# Editing an antibody Fv against an ArnR1-like winged helix-turn-helix protein

The target, a metagenomic ArnR1-like winged helix-turn-helix domain-containing protein: MPLRDGAAIRRERLQMIVEIVRREPGIRVGKIRILMAMRTGLTKKRVSEYVKELLEGGLLLVDEVGHFKVV

The starting Fv, numbered sequentially along each chain: VH: EVQLVESGGGLVQPGGSLRLSCAASGFTVSDYIMHWVRQAPGKGLEWVASINLKGDSTSYADSVKGRFTISADTSKNTAYLQMNSLRAEDTAVYYCARNLFKAEDDDPSLDFGYLKYWGQGTLVTVSS VL: DIQMTQSPSSLSASVGDRVTITCRASQSVGNLLAWYQQKPGKAPKLLIYSASQLASGVPSRFSGSRSGTDFTLTISSLQPEDFATYYCQQAKSTPVTFGQGTKVEIK

Modelled complex:
């Protein structure tokens, strides 16, 4: 059984974050970090790096008060 | 209500020094990245420096590195720009600005320098 | 360093006109771009962040969009208070860089 490659794992983690935000529009980054850490064991820093990628790419938006939503 | 008030501008000879202050109200300066941006007469905007107190970091434009120092005093809720070895090309209106998003370690919104609140600026003239 | 090039440098327009200003980044910044309005003797005002997000208190006639490294600020129906200089600014990396500005003048 082949090992999962790093790109597939990365894509899965990005999709998890998008789904977390889709299920709770207006969620704040602190709760995103907690949920991802519980589900994946990722550090706070690693989760934030994924969130930054999604914001840069335009797949997530954050408003001036820190509430996230899916595009 | 967020307010930023710059002070300390004036006329100074080349090689001189000046300290600008940015008194903040309506928020705590340690919670946000603070920036200095300058604008020479008739010219565009030029970023000068930023300070992230939570992240214990500062950054500077190449044109001012080694001459300018950004700092803040949380007890006075004030950011500062110490300007040494001033040159004629440093002549500008100096604005302080607060980042849109709160500063947090690892928070990706903190890496985005969008300048939401600005002071009205203080003029620095470097002339013989 | 990421250079931001605006066009046009200036334009003349009448109240009610649709105005379009463009900004090109020298390398990809994703959606990490802001637009500012500045009137003479005043500080800049944030209009748009994240390429297309309208800042609070900004009228809905302002909008922003991205195509690759090209960014557009649009004013759908120019009002008297919109005569100003507009700046783009990339928010991806330090040094923070601005475009050179676009002056919108009354025709």
């Amino acid at each position: 059984m082949p090992l999962r490659d790093g790109a597939a794992i990365r894509r899965e983690r990005l999709q998890m974050i998008v789904e977390i935000v889709r299920r709770e529009p207006g969620i704040r980054v602190g709760k995103i970090r907690i949920l991802m850490a519980m589900r994946t064991g990722l550090t706070k820093k690693r989760v934030s790096e994924y969130v930054k990628e999604l914001l840069e790419g335009g797949l997530l938006l954050v408003d001036e008060v820190g509430h996230f939503k899916v595009v | 209500e967020v307010q930023l008030v710059e002070s300390g501008g004036g006329l100074v000879q080349p090689g001189g020094s000046l300290r600008l202050s940015c008194a903040a109200s309506g928020f705590t300066v340690s919670d946000y990245i603070m920036h200095w941006v300058r604008q020479a007469p008739g010219k565009g905007l030029e970023w000068v420096a930023s300070i992230n107190l939570k992240g214990d970091s500062t950054s500077y434009a190449d044109s001012v590195k080694g001459r300018f120092t950004i700092s803040a005093d949380t007890s006075k809720n004030t950011a500062y720009l110490q300007m040494n070895s001033l040159r004629a090309e440093d002549t500008a209106v100096y604005y302080c600005a607060r980042n849109l998003f709160k500063a947090e370690d690892d928070d990706p919104s903190l890496d985005f320098g969008y300048l939401k609140y600005w002071g009205q600026g203080t003029l620095v003239t470097v002339s013989s | 360093d990421i250079q931001m090039t605006q066009s046009p440098s200036s334009l003349s327009a009448s109240v009610g006109d649709r105005v379009t200003i463009t900004c090109r980044a020298s390398q990809s910044v994703g959606n990490l771009l802001a637009w500012y309005q500045q009137k003479p003797g005043k500080a800049p005002k944030l209009l748009i962040y994240s390429a297309s997000q309208l800042a609070s208190g900004v009228p809905s006639r302002f909008s922003g969009s991205r195509s690759g490294t090209d960014f557009t600020l649009t004013i759908s129906s120019l009002q008297p208070e919109d005569f100003a200089t507009y700046y783009c600014q990339q928010a991806k990396s330090t040094p923070v860089t601005f475009g050179q500005g676009t002056k919108v003048e009354i025709k």

All structures and binding effects here are computed rather than measured, so they may be mistaken.

## 1. VL L32R

Q: VL Leu32, in CDR-L1, rests against the target's helical Glu56. Compared with the starting design, our incumbent, does L32R improve predicted binding?

A: No, predicted binding declines sharply. The arginine lies against target Lys52 instead of pairing with Glu56, and the like charges probably repel.

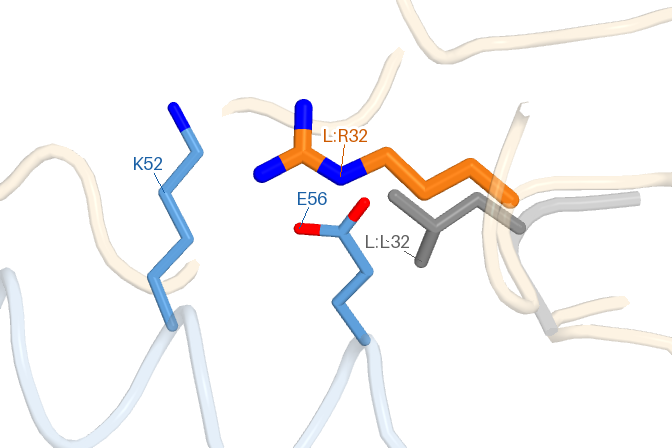
VL L32R near target Lys52 and Glu56, with the old side chain gray, the new one orange and target residues blue. Each close-up shows one of several predicted models, with close polar atoms joined by dashes; the text counts only contacts that most of the models share.

## 2. VH S109P

Q: VH Ser109, in CDR-H3, has no lasting contact with the target. Good or bad for predicted binding: S109P?

A: Good, and this variant becomes the incumbent. Proline nestles against the target's helical Val29, Arg33 and Ser48. VH Asp106 gains a salt bridge to target Lys44, while VH Asp107 meets Lys45 and hydrogen-bonds to Arg33 through its backbone. The ring probably supplies nonpolar surface and steadies the loop.

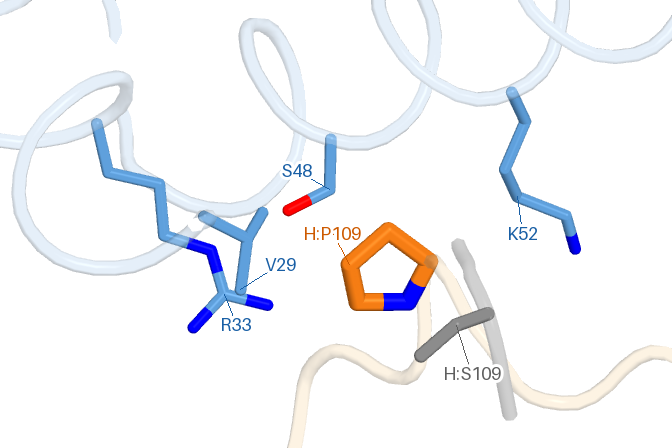
VH S109P with target Val29, Arg33, Ser48 and Lys52, the old binder overlaid on the new pose.

## 3. VH A103D

Q: VH Ala103, in CDR-H3, stays clear of the target. Can I order A103D without expecting to lose binding?

A: Yes, predicted binding holds steady, and the incumbent stays. Aspartate also finds no partner. Gains elsewhere, including a salt bridge from VH Glu104 to target Arg28, may offset losses that include the bridge from VH Asp106 to target Lys44.

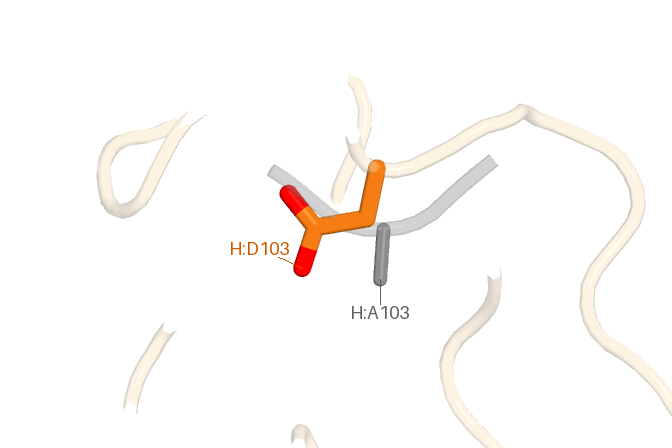
VH A103D, with no target residue close enough to draw.

## 4. VH P108S

Q: VH Pro108, in CDR-H3, only grazes target Arg33 and Lys52. Is the P108S variant predicted to bind better than the incumbent?

A: Yes, predicted binding improves, and the new incumbent carries both S109P and P108S. Serine merely brushes target Arg33 and Ser48. VH Glu104 gains a salt bridge to target Arg28, while VH Pro109 leaves Arg33. That bridge also appeared in variant 3 without a benefit, so a small, flexible residue may help more broadly by letting the loop settle.

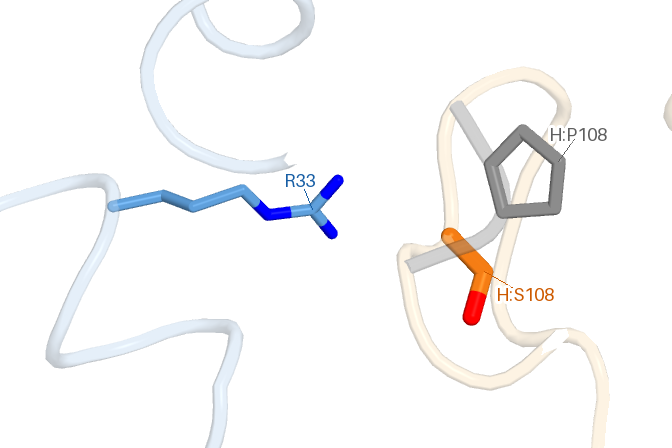
VH P108S beside target Arg33.

## 5. VL L32R

Q: In the updated incumbent, VL Leu32 still leans on target Glu56. Good or bad for predicted binding: L32R on this background?

A: Very bad. Arginine keeps contact with Glu56 and hydrogen-bonds to the backbone of target Lys52, but VL Tyr49 loses its bond to the backbone of target Val62. Both tests suggest that a long, charged side chain fits here much less well than leucine.

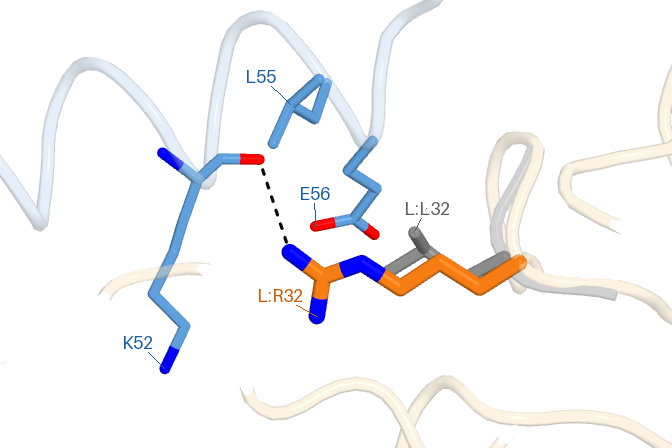
VL L32R with target Lys52, Leu55 and Glu56.

## 6. VH L110V

Q: VH Leu110, in CDR-H3, sits against Val62 on a target strand. Can I order L110V without expecting to lose binding?

A: No, binding is predicted to drop. Valine still reaches Val62, but VL Tyr49 and VL Gln53 both lose their hydrogen bonds to that residue's backbone. The shorter, branched side chain may change how the strand sits against VL.

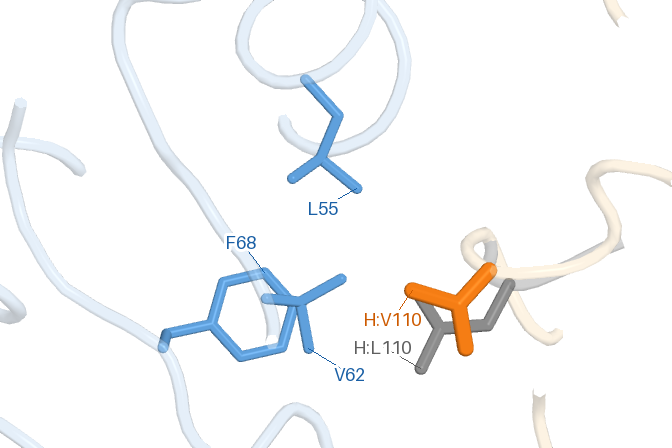
VH L110V with target Leu55, Val62 and Phe68.

## 7. VH D106N

Q: VH Asp106, in CDR-H3, forms a salt bridge with target Lys44. Does D106N improve predicted binding over the incumbent?

A: No, predicted binding is on a par, and the edit is not kept. Asparagine only skims Lys44. The lost bridge seems dispensable, perhaps because VH Asp105 pairs with the same lysine.

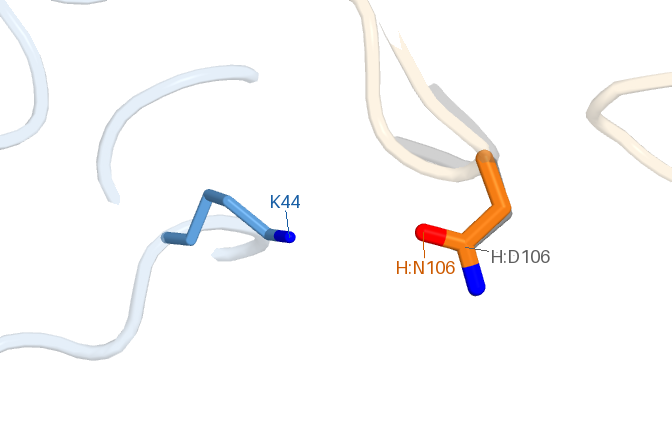
VH D106N beside target Lys44.

## 8. VH D107R

Q: VH Asp107, in CDR-H3, lies along target Lys44 and Lys45, and its backbone hydrogen-bonds to Arg33 and Ser48. Good or bad for predicted binding: D107R?

A: Neither, so the incumbent stands. Arginine preserves these contacts, although it puts a positive charge near Lys45. The position probably works mainly through its backbone, which would explain why it tolerates a charge reversal.

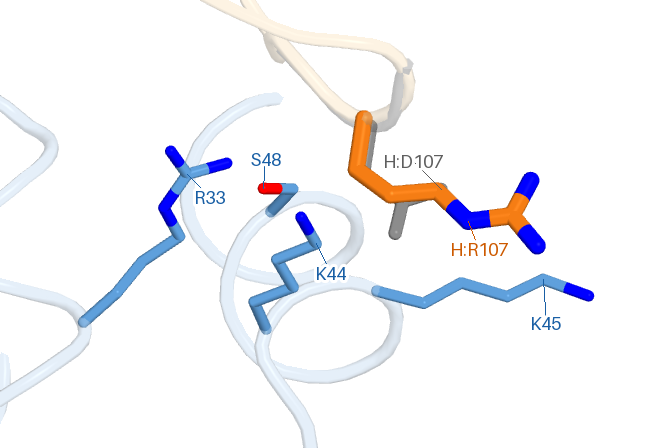
VH D107R among target Arg33, Lys44, Lys45 and Ser48.

## 9. VH D111N

Q: VH Asp111, in CDR-H3, makes a salt bridge with target Lys52. Can I order D111N without expecting to lose binding?

A: No, predicted binding falls. Asparagine keeps no stable contact, and the bridge from VH Glu104 to target Arg28 also goes. Since the shape hardly changes, the charge probably matters. Unlike Lys44, Lys52 has no other acidic partner on the binder.

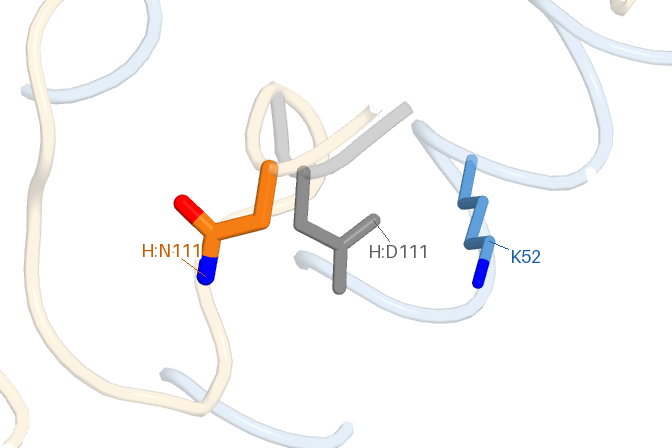
VH D111N beside target Lys52.

## 10. VH F112L

Q: VH Phe112, in CDR-H3, covers the target's helical Lys52 and Leu55. Is the F112L variant predicted to bind better than the incumbent?

A: No, predicted binding declines. Leucine leaves Lys52 and scarcely reaches Leu55. VH Leu110 picks up target Phe68, but VH Glu104 loses target Arg28. The broad aromatic ring likely spans the lysine's hydrocarbon stem and Leu55 in a way the smaller side chain cannot.

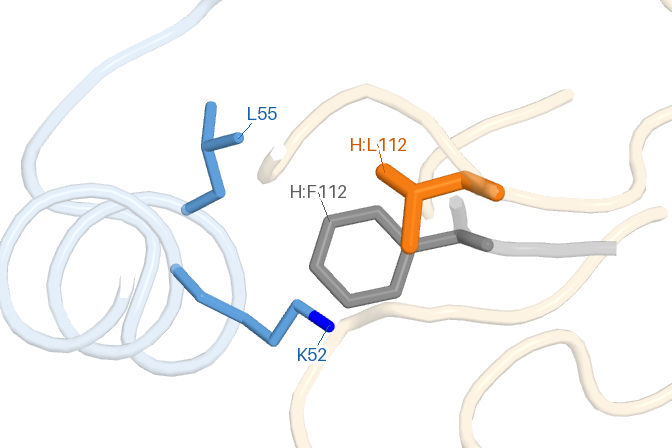
VH F112L with target Lys52 and Leu55.

## 11. VH S108R

Q: VH Ser108 lightly touches target Arg33 and Ser48. Good or bad for predicted binding: S108R?

A: Bad. Arginine only grazes target Arg33 and Lys52, while VH Glu104 loses its bridge to Arg28 and VH Pro109 loses contact with Lys52. A large side chain may unsettle the loop, and the basic surroundings offer little to a positive charge.

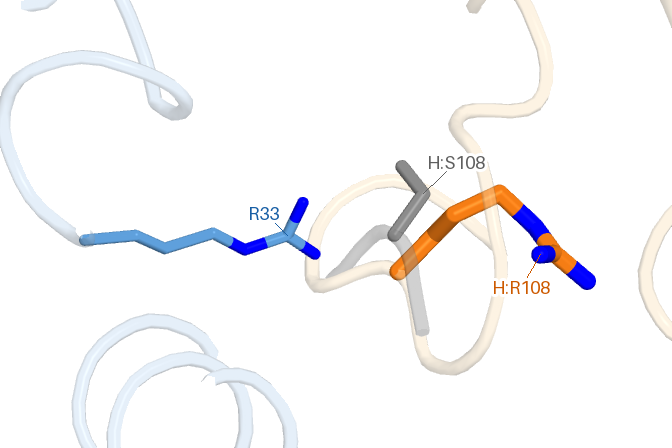
VH S108R beside target Arg33.

## 12. VL G30K

Q: VL Gly30, in CDR-L1, makes only glancing contact with target Glu56. Can I order G30K without expecting to lose binding?

A: Yes, binding should hold steady in the model, though the edit is not adopted. Lysine forms a salt bridge with Glu56, VH Phe112 also reaches it, and VL Asn31 gains hydrogen bonds to the target backbone at Glu56 and Gly57. However, VL Lys92 loses its own bridge and packing with Glu56, so one lysine seems simply to replace another.

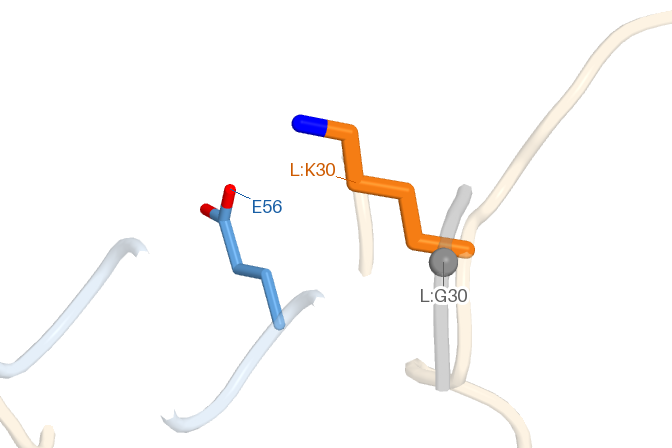
VL G30K beside target Glu56.

## 13. VH P109D

Q: VH Pro109 now tucks against target Val29, Ser48, Val51 and Lys52. Compared with the incumbent, does P109D improve predicted binding?

A: No, predicted binding declines steeply. Aspartate abandons that patch and just brushes target Lys45. VH Glu104 and VH Asp105 lose their bridges to target Arg28 and Arg33, and VH Asp107 shifts its packing from Lys45 to Arg33. As serine also fares worse than proline, this site appears to need a rigid, nonpolar residue despite the positive charges nearby.

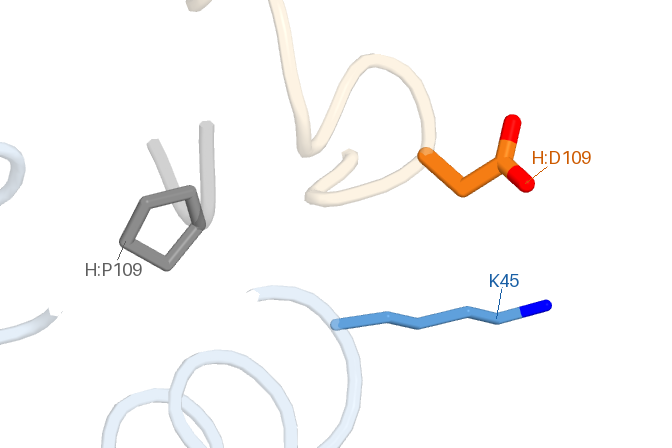
VH P109D with target Lys45, the old binder overlaid on the new pose.

## 14. VH L100V

Q: VH Leu100, in CDR-H3, rests on Glu64 in a target loop. Good or bad for predicted binding: L100V?

A: Neither, and leucine is retained. Valine makes the same contact, so a smaller aliphatic side chain seems sufficient here, in contrast to VH 110.

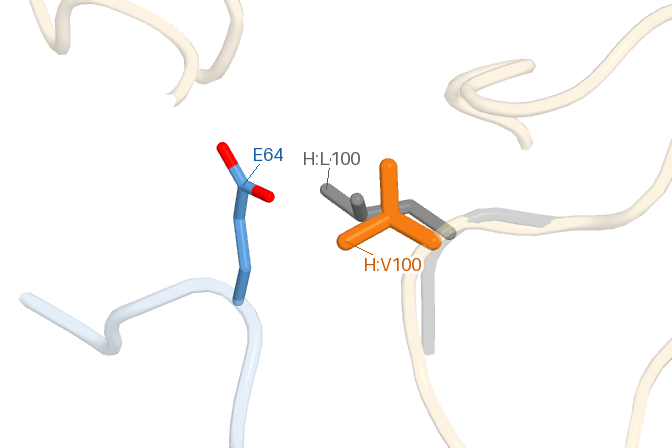
VH L100V beside target Glu64.

## 15. VH S108L

Q: VH Ser108 sits at the fringe of target Arg33 and Ser48. Can I order S108L without expecting to lose binding?

A: No, a large drop is predicted. Leucine makes only faint contact with Ser48, and VH Glu104 again loses target Arg28. Serine outperforms proline, arginine and leucine, suggesting that the loop prefers a small, polar residue here. The contacts do not explain why leucine costs more than arginine.

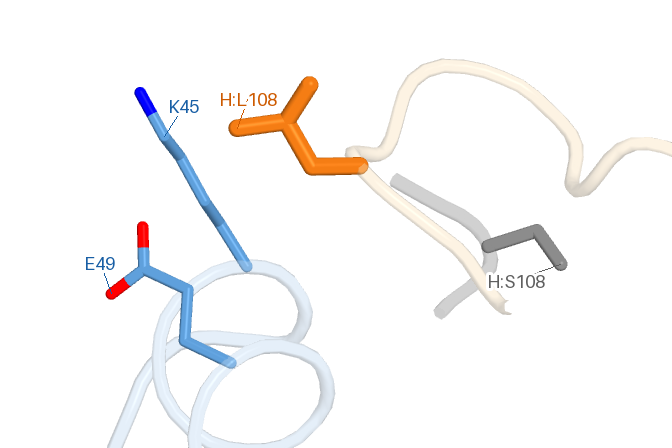
VH S108L with target Lys45 and Glu49, the old binder overlaid on the new pose.

## 16. VH F101H

Q: VH Phe101, in CDR-H3, lies against target Val62. Is the F101H variant predicted to bind better than the incumbent?

A: No, predicted binding is comparable, so the incumbent remains. Histidine leaves Val62, hydrogen-bonds to the backbone of target Asp63 and meets Glu64. The polar contacts plausibly make up for the lost hydrophobic one.

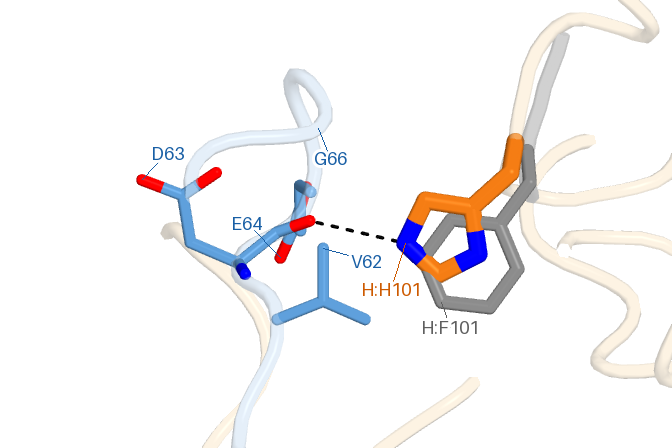
VH F101H with target Val62, Asp63, Glu64 and Gly66.

## 17. VL A55G

Q: VL Ala55, in CDR-L2, is only just in contact with target Glu64. Good or bad for predicted binding: A55G?

A: Neither, and alanine stays. Glycine touches Glu64 just as lightly, so the methyl group probably contributes little.

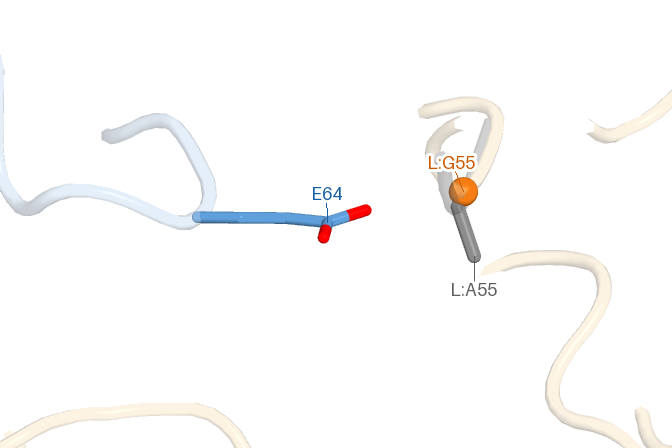
VL A55G beside target Glu64.

## 18. VL G30F

Q: VL Gly30 lies at the edge of target Glu56. Can I order G30F without expecting to lose binding?

A: No, predicted binding weakens. The new ring and VH Phe112 both press against Glu56, while VL Lys92 loses its packing and salt bridge there. Lysine at VL 30 displaces Lys92 too, but supplies a substitute bridge. Phenylalanine cannot, which likely explains the difference.

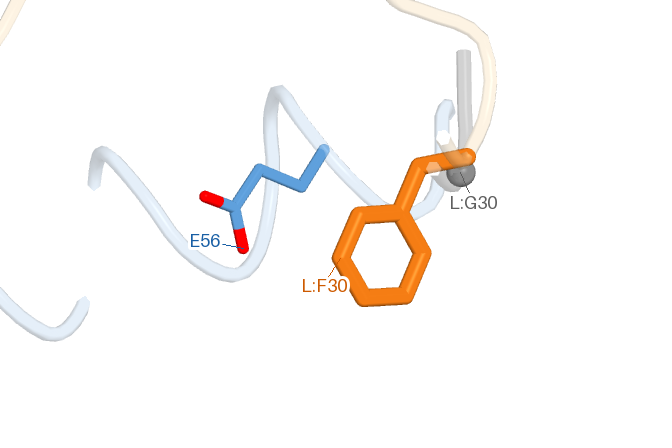
VL G30F beside target Glu56.

## What the predictions favor

The best design carries VH S109P and VH P108S. It has a confidently modelled interface and is predicted to bind far better than the starting Fv.

Its sequence: VH: EVQLVESGGGLVQPGGSLRLSCAASGFTVSDYIMHWVRQAPGKGLEWVASINLKGDSTSYADSVKGRFTISADTSKNTAYLQMNSLRAEDTAVYYCARNLFKAEDDDSPLDFGYLKYWGQGTLVTVSS VL: DIQMTQSPSSLSASVGDRVTITCRASQSVGNLLAWYQQKPGKAPKLLIYSASQLASGVPSRFSGSRSGTDFTLTISSLQPEDFATYYCQQAKSTPVTFGQGTKVEIK

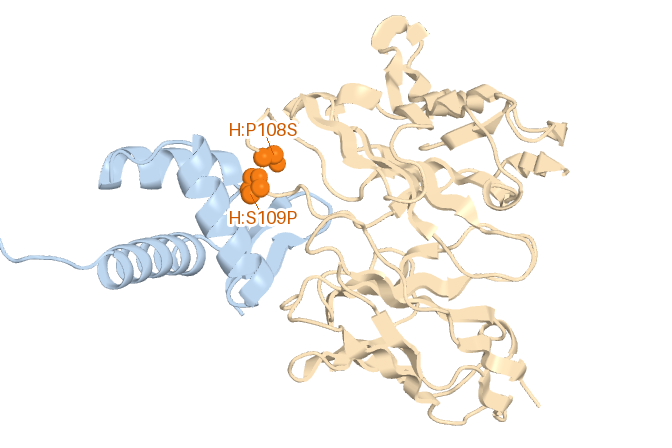
The whole final complex, with the target pale blue, the binder pale orange and the side chains changed from the start as orange spheres.

The predictions favor a CDR-H3 that fits closely against the target's helices, with a rigid, nonpolar proline at VH 109 facing Val29, Ser48, Val51 and Lys52, and a small serine at VH 108. Target Lys52 is best served by an acid at VH 111 and an aromatic ring at VH 112 that also covers Leu55. Leucine at VH 110 meets target Val62 and appears to support the hydrogen bonds that VL Tyr49 and VL Gln53 make to its backbone.

Target Glu56 suits leucine at VL 32 together with a lysine partner, from either VL 92 or VL 30. The acidic VH Glu104 and VH Asp105 pair with target Arg28, Arg33 and Lys44, while VH Lys116, VL Tyr49 and VL Ser56 hold target Glu64, though none of these binder residues was edited. VH 100, 101, 103, 106 and 107 and VL 55 tolerate the substitutions tried, without gain.

The models argue most strongly against arginine at VL 32, aspartate at VH 109 and leucine at VH 108. They also disfavor arginine at VH 108, smaller side chains at VH 110 or 112, removing the charge at VH 111, and a ring at VL 30 that leaves target Glu56 without its salt bridge.